# Side-chain substitutions in a minibinder against an ArsR family regulator

The target, an ArsR family transcription regulator from Lactobacillaceae: MENEMDHEMIVKRLAELMPPTDELSRITAIFKALGDPTRARIIYALAVSKLSVGELATGLALTQSNVSHQLTVLKQLKLVVGTRNGRNVHYQLADKHIISIFQQVAAHAEEADN

The starting design, a 90-residue minibinder: DGIPFDNFIFMANNLLKQVEAKYGADSSLARRLREAVRQADRAARRYDSGAGTAEELGSKLRALRAVEVEVGTVNARFLIRIIDLWLASQ

Here is the predicted structure of the unmutated complex.
């Protein structure tokens, strides 16, 4: 194992290898937000189409107040963006990384059940 | 309004990567899925640009759907439901 880093040095320096605390906090905040069933349903819906608050509320059988609150949480984490299209604001996923996260977790959960 | 096909194709390519990792890139299932995704992507781009028809896209989406049924995973079933939604709107 001539080219591998010394195991003892790795253990001694684990804290130096960690992401900065503020970066790690941003990462964990995203996972906490995605762990909510209502926000997850909103993300799946937005993977299908750009949707307004009213359309999400109707389609997911939620109140507009609840959907608006959940979108505020997702928007603060930069997971969704709203754009004005005529009289309505339409929401979409901010990027495709969130789609990949859900697809990977779904695959993992299915494999664990088998 | 309509389904954003770029998100759909992105998801379909991710499914392909998962199938390739599980069965091998040269497996029959991976090869058939790759071709079906490629054809659907091409048809979707033509449809979005106005160069292709809904009938052409529908044909390629049905072919993709058939392979996704064979894949049979949660991710495949989500894509199948999206295809079925679009086909029902035609």

The site had two main parts. One was the end of a target helix and the loop after it, presenting Tyr44, Ala47, Val48 and Ser49. The other was a helical face running from Lys96 through Ile99, Ser100 and Gln103 to Glu110.

The binder's N-terminal loop lay against target Val48 and Ser49. Its first helix met target Ala47 and the stretch from Lys96 to Gln103, using Asp6, Asn7, Phe10, Met11, Asn14 and Gln18. Its fourth helix reached target Glu110 and Gln103 through Val74 and Asn75, and covered target Tyr44 and Val48 with Phe78 and Ile82.

All structures and effects described here were computed, and none was measured in an experiment. Each design was made from the best design so far and compared with it.

1. M11S, in the binder's first helix, gave a poorer predicted binder. Met11 had rested against target Ala47, Ile99 and Gln103, with a hydrogen bond from its backbone to Gln103. The serine design could not be placed reliably on the target, so its contacts were unknown. A short polar side chain probably could not fill the largely nonpolar space between the two parts of the site. Met11 was kept.

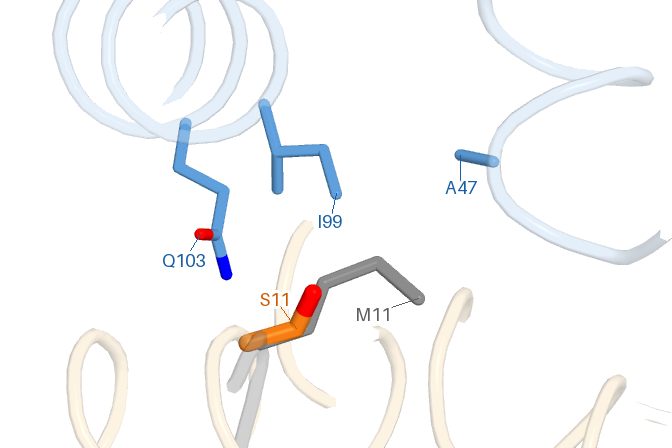
M11S, with the old side chain in gray, the new one in orange, and target Ala47, Ile99 and Gln103 in blue. Throughout, dashed lines are the polar contacts of just the one model drawn; only those that persist from model to model count as bonds in the text.

2. D1S, at the binder's N-terminus, left predicted affinity about the same. Neither aspartate nor serine held a lasting contact with the target, so removing the charge apparently had little to act on. Asp1 stayed.

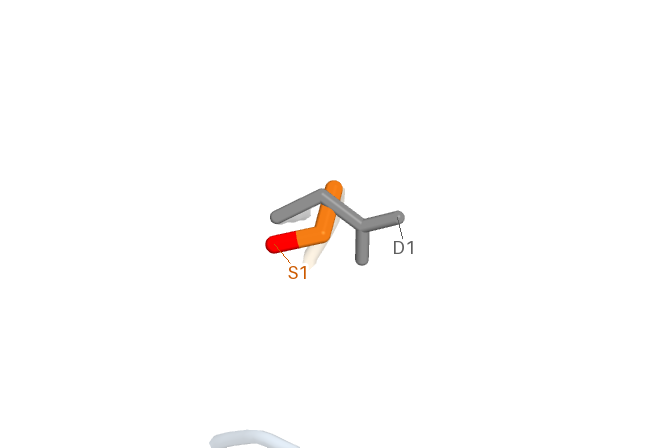
D1S, with no target residue near enough to be drawn.

3. F78W, in the fourth helix, was neither favored nor disfavored by the calculation. Phenylalanine had packed against target Tyr44 and Val48. The larger tryptophan ring kept Tyr44, left Val48, and reached Ala47 and Gln103. The site seemed to accept either aromatic ring, with the new contacts roughly paying for the lost one. The substitution was not carried forward.

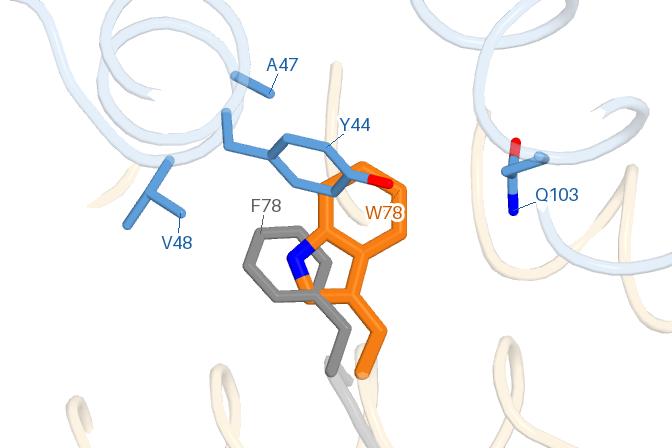
F78W beside target Tyr44, Ala47, Val48 and Gln103.

4. With F10T, in the first helix, predicted affinity rose. Phe10 had lain against target Lys96 and Ile99, whereas threonine touched only Lys96, and binder Asn7 lost its hydrogen bond to that lysine. These losses did not explain the gain. One possibility is that a small, partly polar side chain suited the lysine's surroundings better than a bulky ring. This became the best design so far.

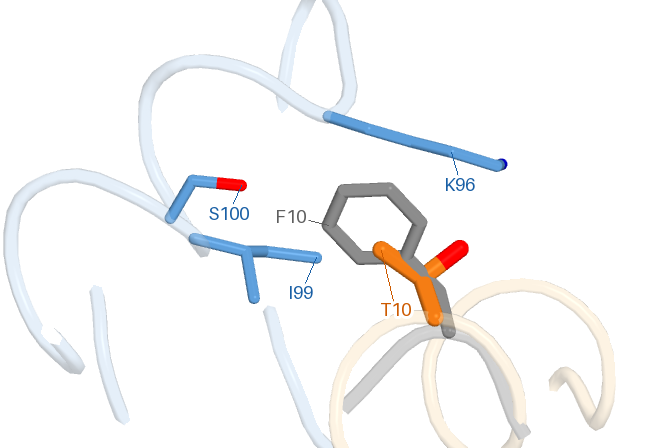
F10T with target Lys96, Ile99 and Ser100.

5. P4D, in the N-terminal loop, was strongly favored by the calculation. Proline had packed against target Val48 and Ser49, while Asp4 made a backbone-to-backbone hydrogen bond with Val48. Nearby, binder Asn7 gained a hydrogen bond to the backbone of target Leu46 and recovered the one to Lys96. Proline has no amide hydrogen and restricts the chain's shape, so replacing it plausibly let the loop pair with the target backbone and seat Asn7 better. Asp4 was carried forward along with Thr10.

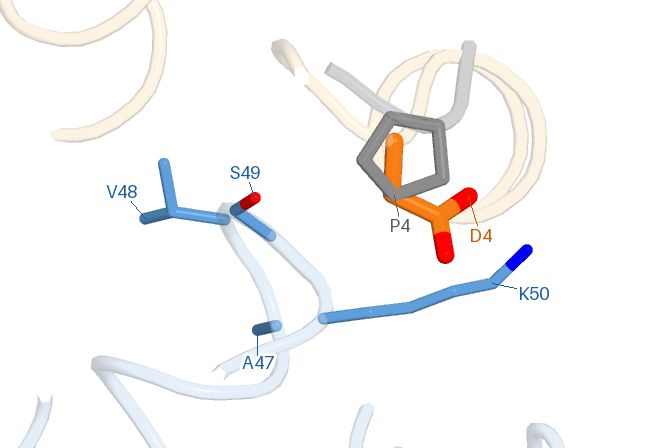
P4D next to target Ala47, Val48, Ser49 and Lys50.

6. D4N, at the same loop position, made no appreciable difference to predicted affinity. Asparagine preserved the backbone hydrogen bond with target Val48, although binder Asn7 lost its bond to target Leu46. This suggested that the earlier gain owed more to backbone pairing than to the negative charge or the Leu46 bond. Asp4 was retained.

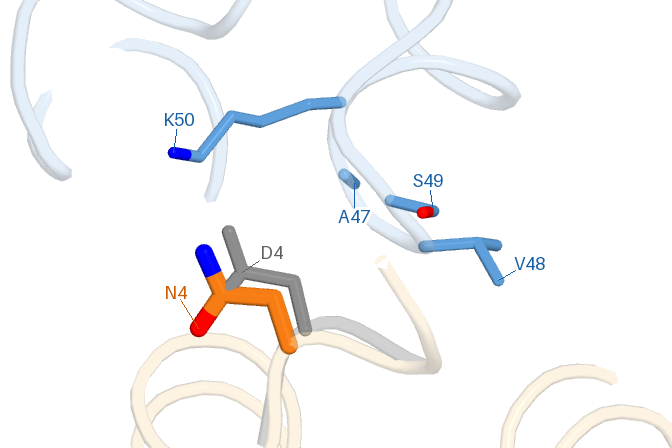
D4N next to target Ala47, Val48, Ser49 and Lys50.

7. L85M, late in the fourth helix, gave a comparable predicted binder. Leucine and methionine each only grazed target Val48, and exchanging similar nonpolar side chains at the rim evidently mattered little. The bond from binder Asn7 to target Leu46 again disappeared without a clear cost. Leu85 stayed.

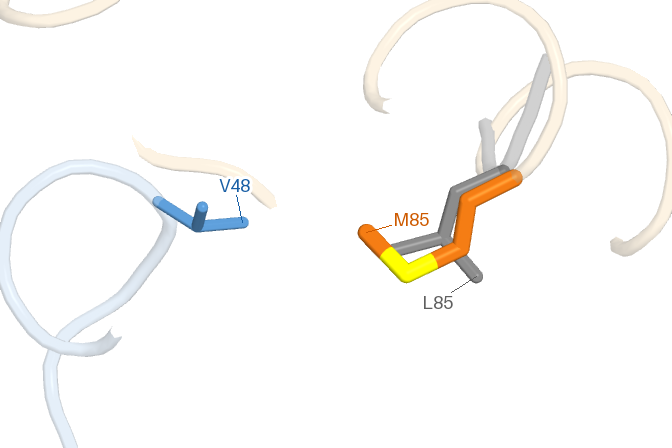
L85M with target Val48.

8. Predicted affinity fell sharply with G72A, in the loop leading into the fourth helix. Gly72 had made only glancing contact with target Glu110, and the alanine design had no dependable modelled position on the target. So slight a contact did not account for the loss. Glycine can adopt backbone angles and fit spaces that other residues cannot, so the added methyl group may have distorted the loop that positioned the helix. Gly72 was kept.

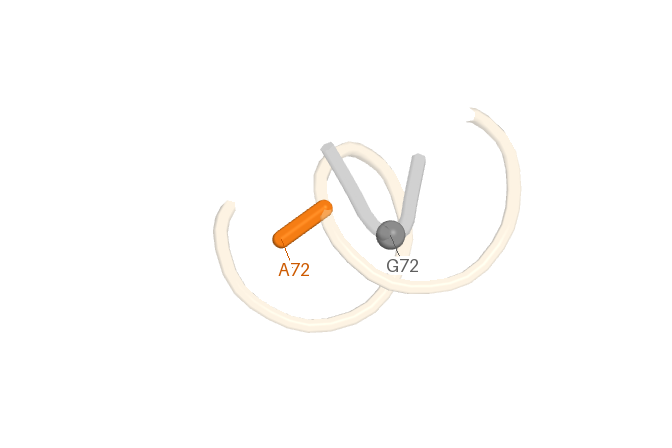
G72A laid onto the earlier design's pose, with no target residue close enough to be drawn.

9. The calculation was indifferent to A51E, in a binder loop away from the site. Neither alanine nor glutamate engaged the target consistently, and the new charge presumably faced solvent. The best design so far kept Ala51.

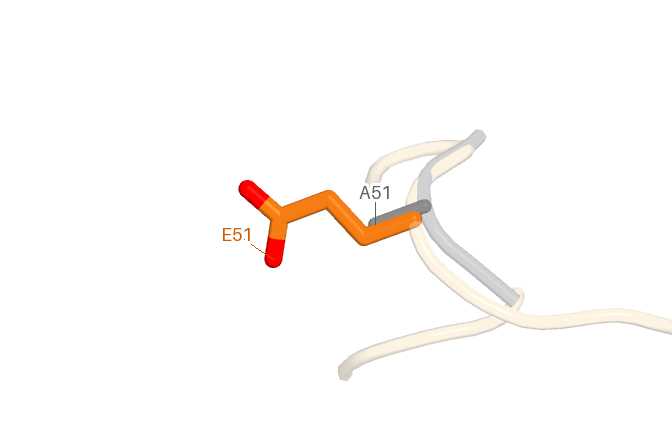
A51E, with no target residue within drawing range.

10. N14F, in the first helix, was disfavored by the calculation. Asn14 had hydrogen-bonded to target Ser100 and Gln103 while also packing against Gln103. Phenylalanine lay against Gln103 and Gln104 but had no polar group to replace those bonds, and binder Gln18 also lost its bond to the backbone of target Gln103. This polar patch appeared to need a hydrogen-bonding partner more than nonpolar cover. Asn14 remained.

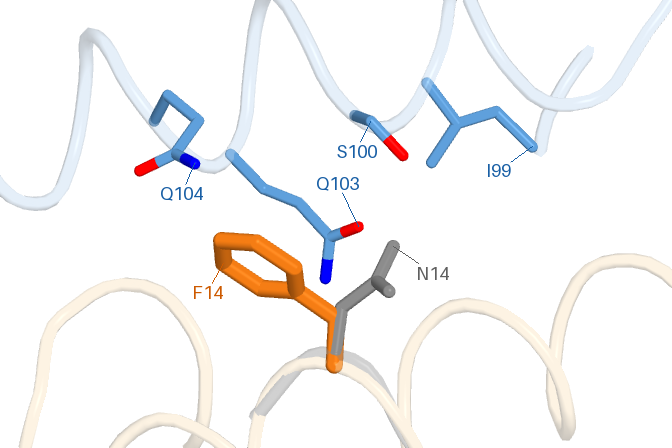
N14F among target Ile99, Ser100, Gln103 and Gln104.

11. F78K, in the fourth helix, lowered predicted affinity. Lysine still touched target Tyr44 but gave up Val48, and binder Met11 lost its packing against target Ile99. Tryptophan had also left Val48, but had found other contacts in return. A flexible, charged chain was probably a poor replacement for a broad ring on this hydrophobic patch. Phe78 was kept.

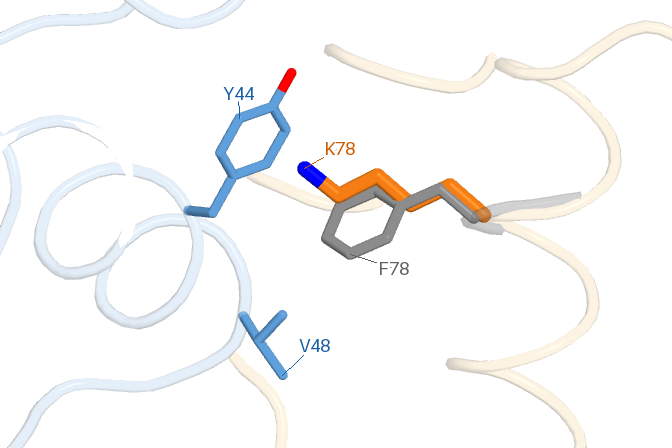
F78K beside target Tyr44 and Val48.

12. N7R, early in the first helix, produced a much poorer predicted binder. Asn7 had hydrogen-bonded to the backbone of target Leu46 and Ala47 and to Lys96, and had packed against Ile99. Arginine instead reached target Leu93, touching it and bonding to its backbone. At the far end of the interface, binder Val74 lost its packing against target Ala106, and binder Arg77 lost a salt bridge to target Glu110. The long side chain seemed unable to fit where the compact amide had, and may have shifted the whole binder. Asn7 stayed.

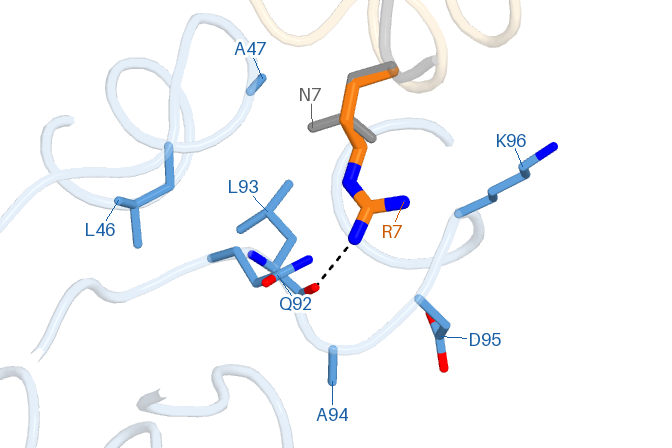
N7R with target residues including Leu46, Ala47, Leu93 and Lys96.

13. Predicted affinity held steady with I82V, in the fourth helix. Valine, one carbon smaller, packed against target Val48 as isoleucine had. Either branched nonpolar side chain appeared sufficient, and Ile82 was retained.

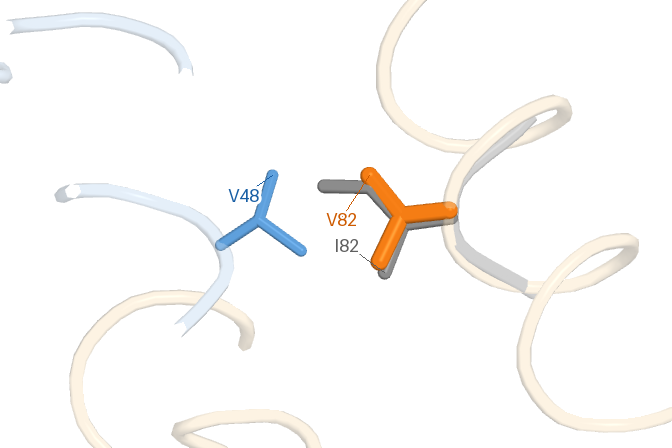
I82V with target Val48.

14. Q18N, in the first helix, came out about level in the calculation. Glutamine had hydrogen-bonded to the backbone of target Gln103, while the shorter asparagine merely brushed Gln104 and Ala107. That bond probably contributed little, as is common at the edge of an interface, where water competes for polar groups. Gln18 remained.

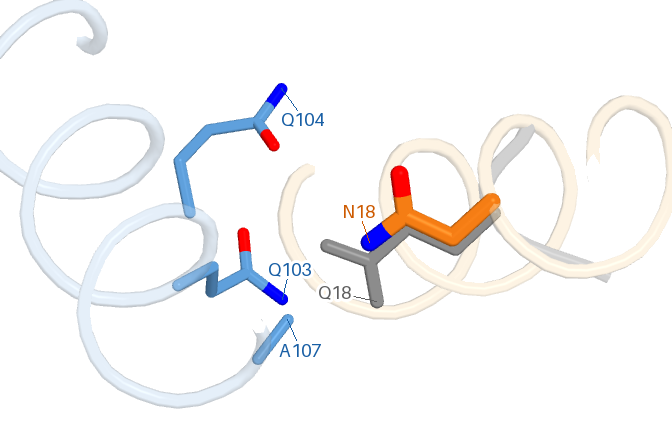
Q18N near target Gln103, Gln104 and Ala107.

15. D1E, at the N-terminus, yielded neither a better nor a poorer predicted binder. In the best design so far, Asp1 lightly touched target Ser49 and Lys50. The longer glutamate packed against Lys50, but no salt bridge appeared. As with serine earlier, the chain end seemed to matter little, perhaps because it was mobile. Asp1 was kept.

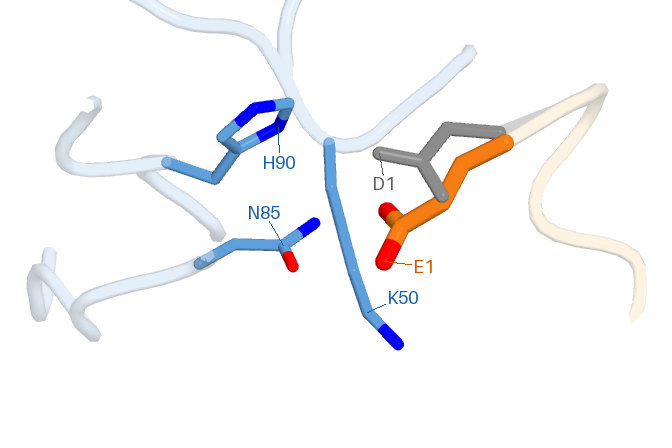
D1E near target Lys50, Asn85 and His90.

16. With N7Y, in the first helix, predicted affinity fell. Tyrosine packed broadly against target Leu93, Asp95, Lys96 and Ile99 and bonded to the Leu93 backbone, but the asparagine's hydrogen bonds to Leu46, Ala47 and Lys96 were gone. As with arginine, binder Val74 lost target Ala106, and binder Arg77 lost target Glu110. The extra packing may have made the fall smaller than with arginine, but neither large residue reproduced the amide's bonding. Asn7 was retained.

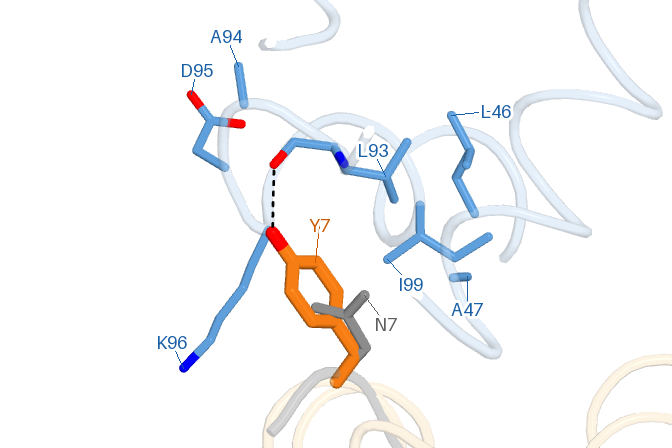
N7Y with target residues including Leu46, Ala47, Leu93, Asp95, Lys96 and Ile99.

The best design overall was design 5, which carried P4D/F10T and was a far better predicted binder than the start, with a confidently modelled interface.

Its sequence: DGIDFDNFITMANNLLKQVEAKYGADSSLARRLREAVRQADRAARRYDSGAGTAEELGSKLRALRAVEVEVGTVNARFLIRIIDLWLASQ

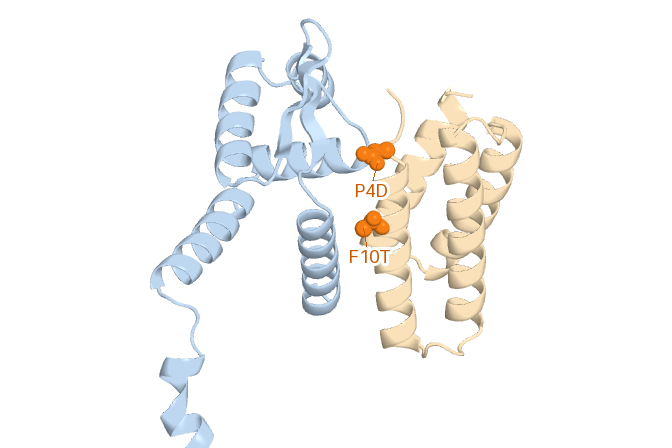
The whole final complex, with the target in pale blue, the binder in pale orange, and the P4D/F10T side chains as orange spheres.

For this target, the predictions favored compact polar side chains around a nonpolar center. Binder position 7 suited a small amide that could bond to the target backbone near Ala47 and to Lys96, and position 14 suited a hydrogen-bonding partner for target Ser100 and Gln103. Position 11 called for a long nonpolar side chain between target Ala47 and Ile99, and position 78 for an aromatic ring on target Tyr44. At position 82, either isoleucine or valine covered target Val48. Binder Val74, Asn75 and Arg77 held the target helix from Gln103 to Glu110, although they were never varied.

The predicted gains came from freeing the backbone at binder position 4 to pair with target Val48, as aspartate and asparagine both did, and from threonine in place of phenylalanine at position 10. The substitutions tried at positions 1, 18, 51 and 85 made little difference. The predictions argued against proline at 4, bulky residues at 7, a small polar residue at 11, a nonpolar ring at 14, lysine at 78, and even the small step from glycine to alanine at 72.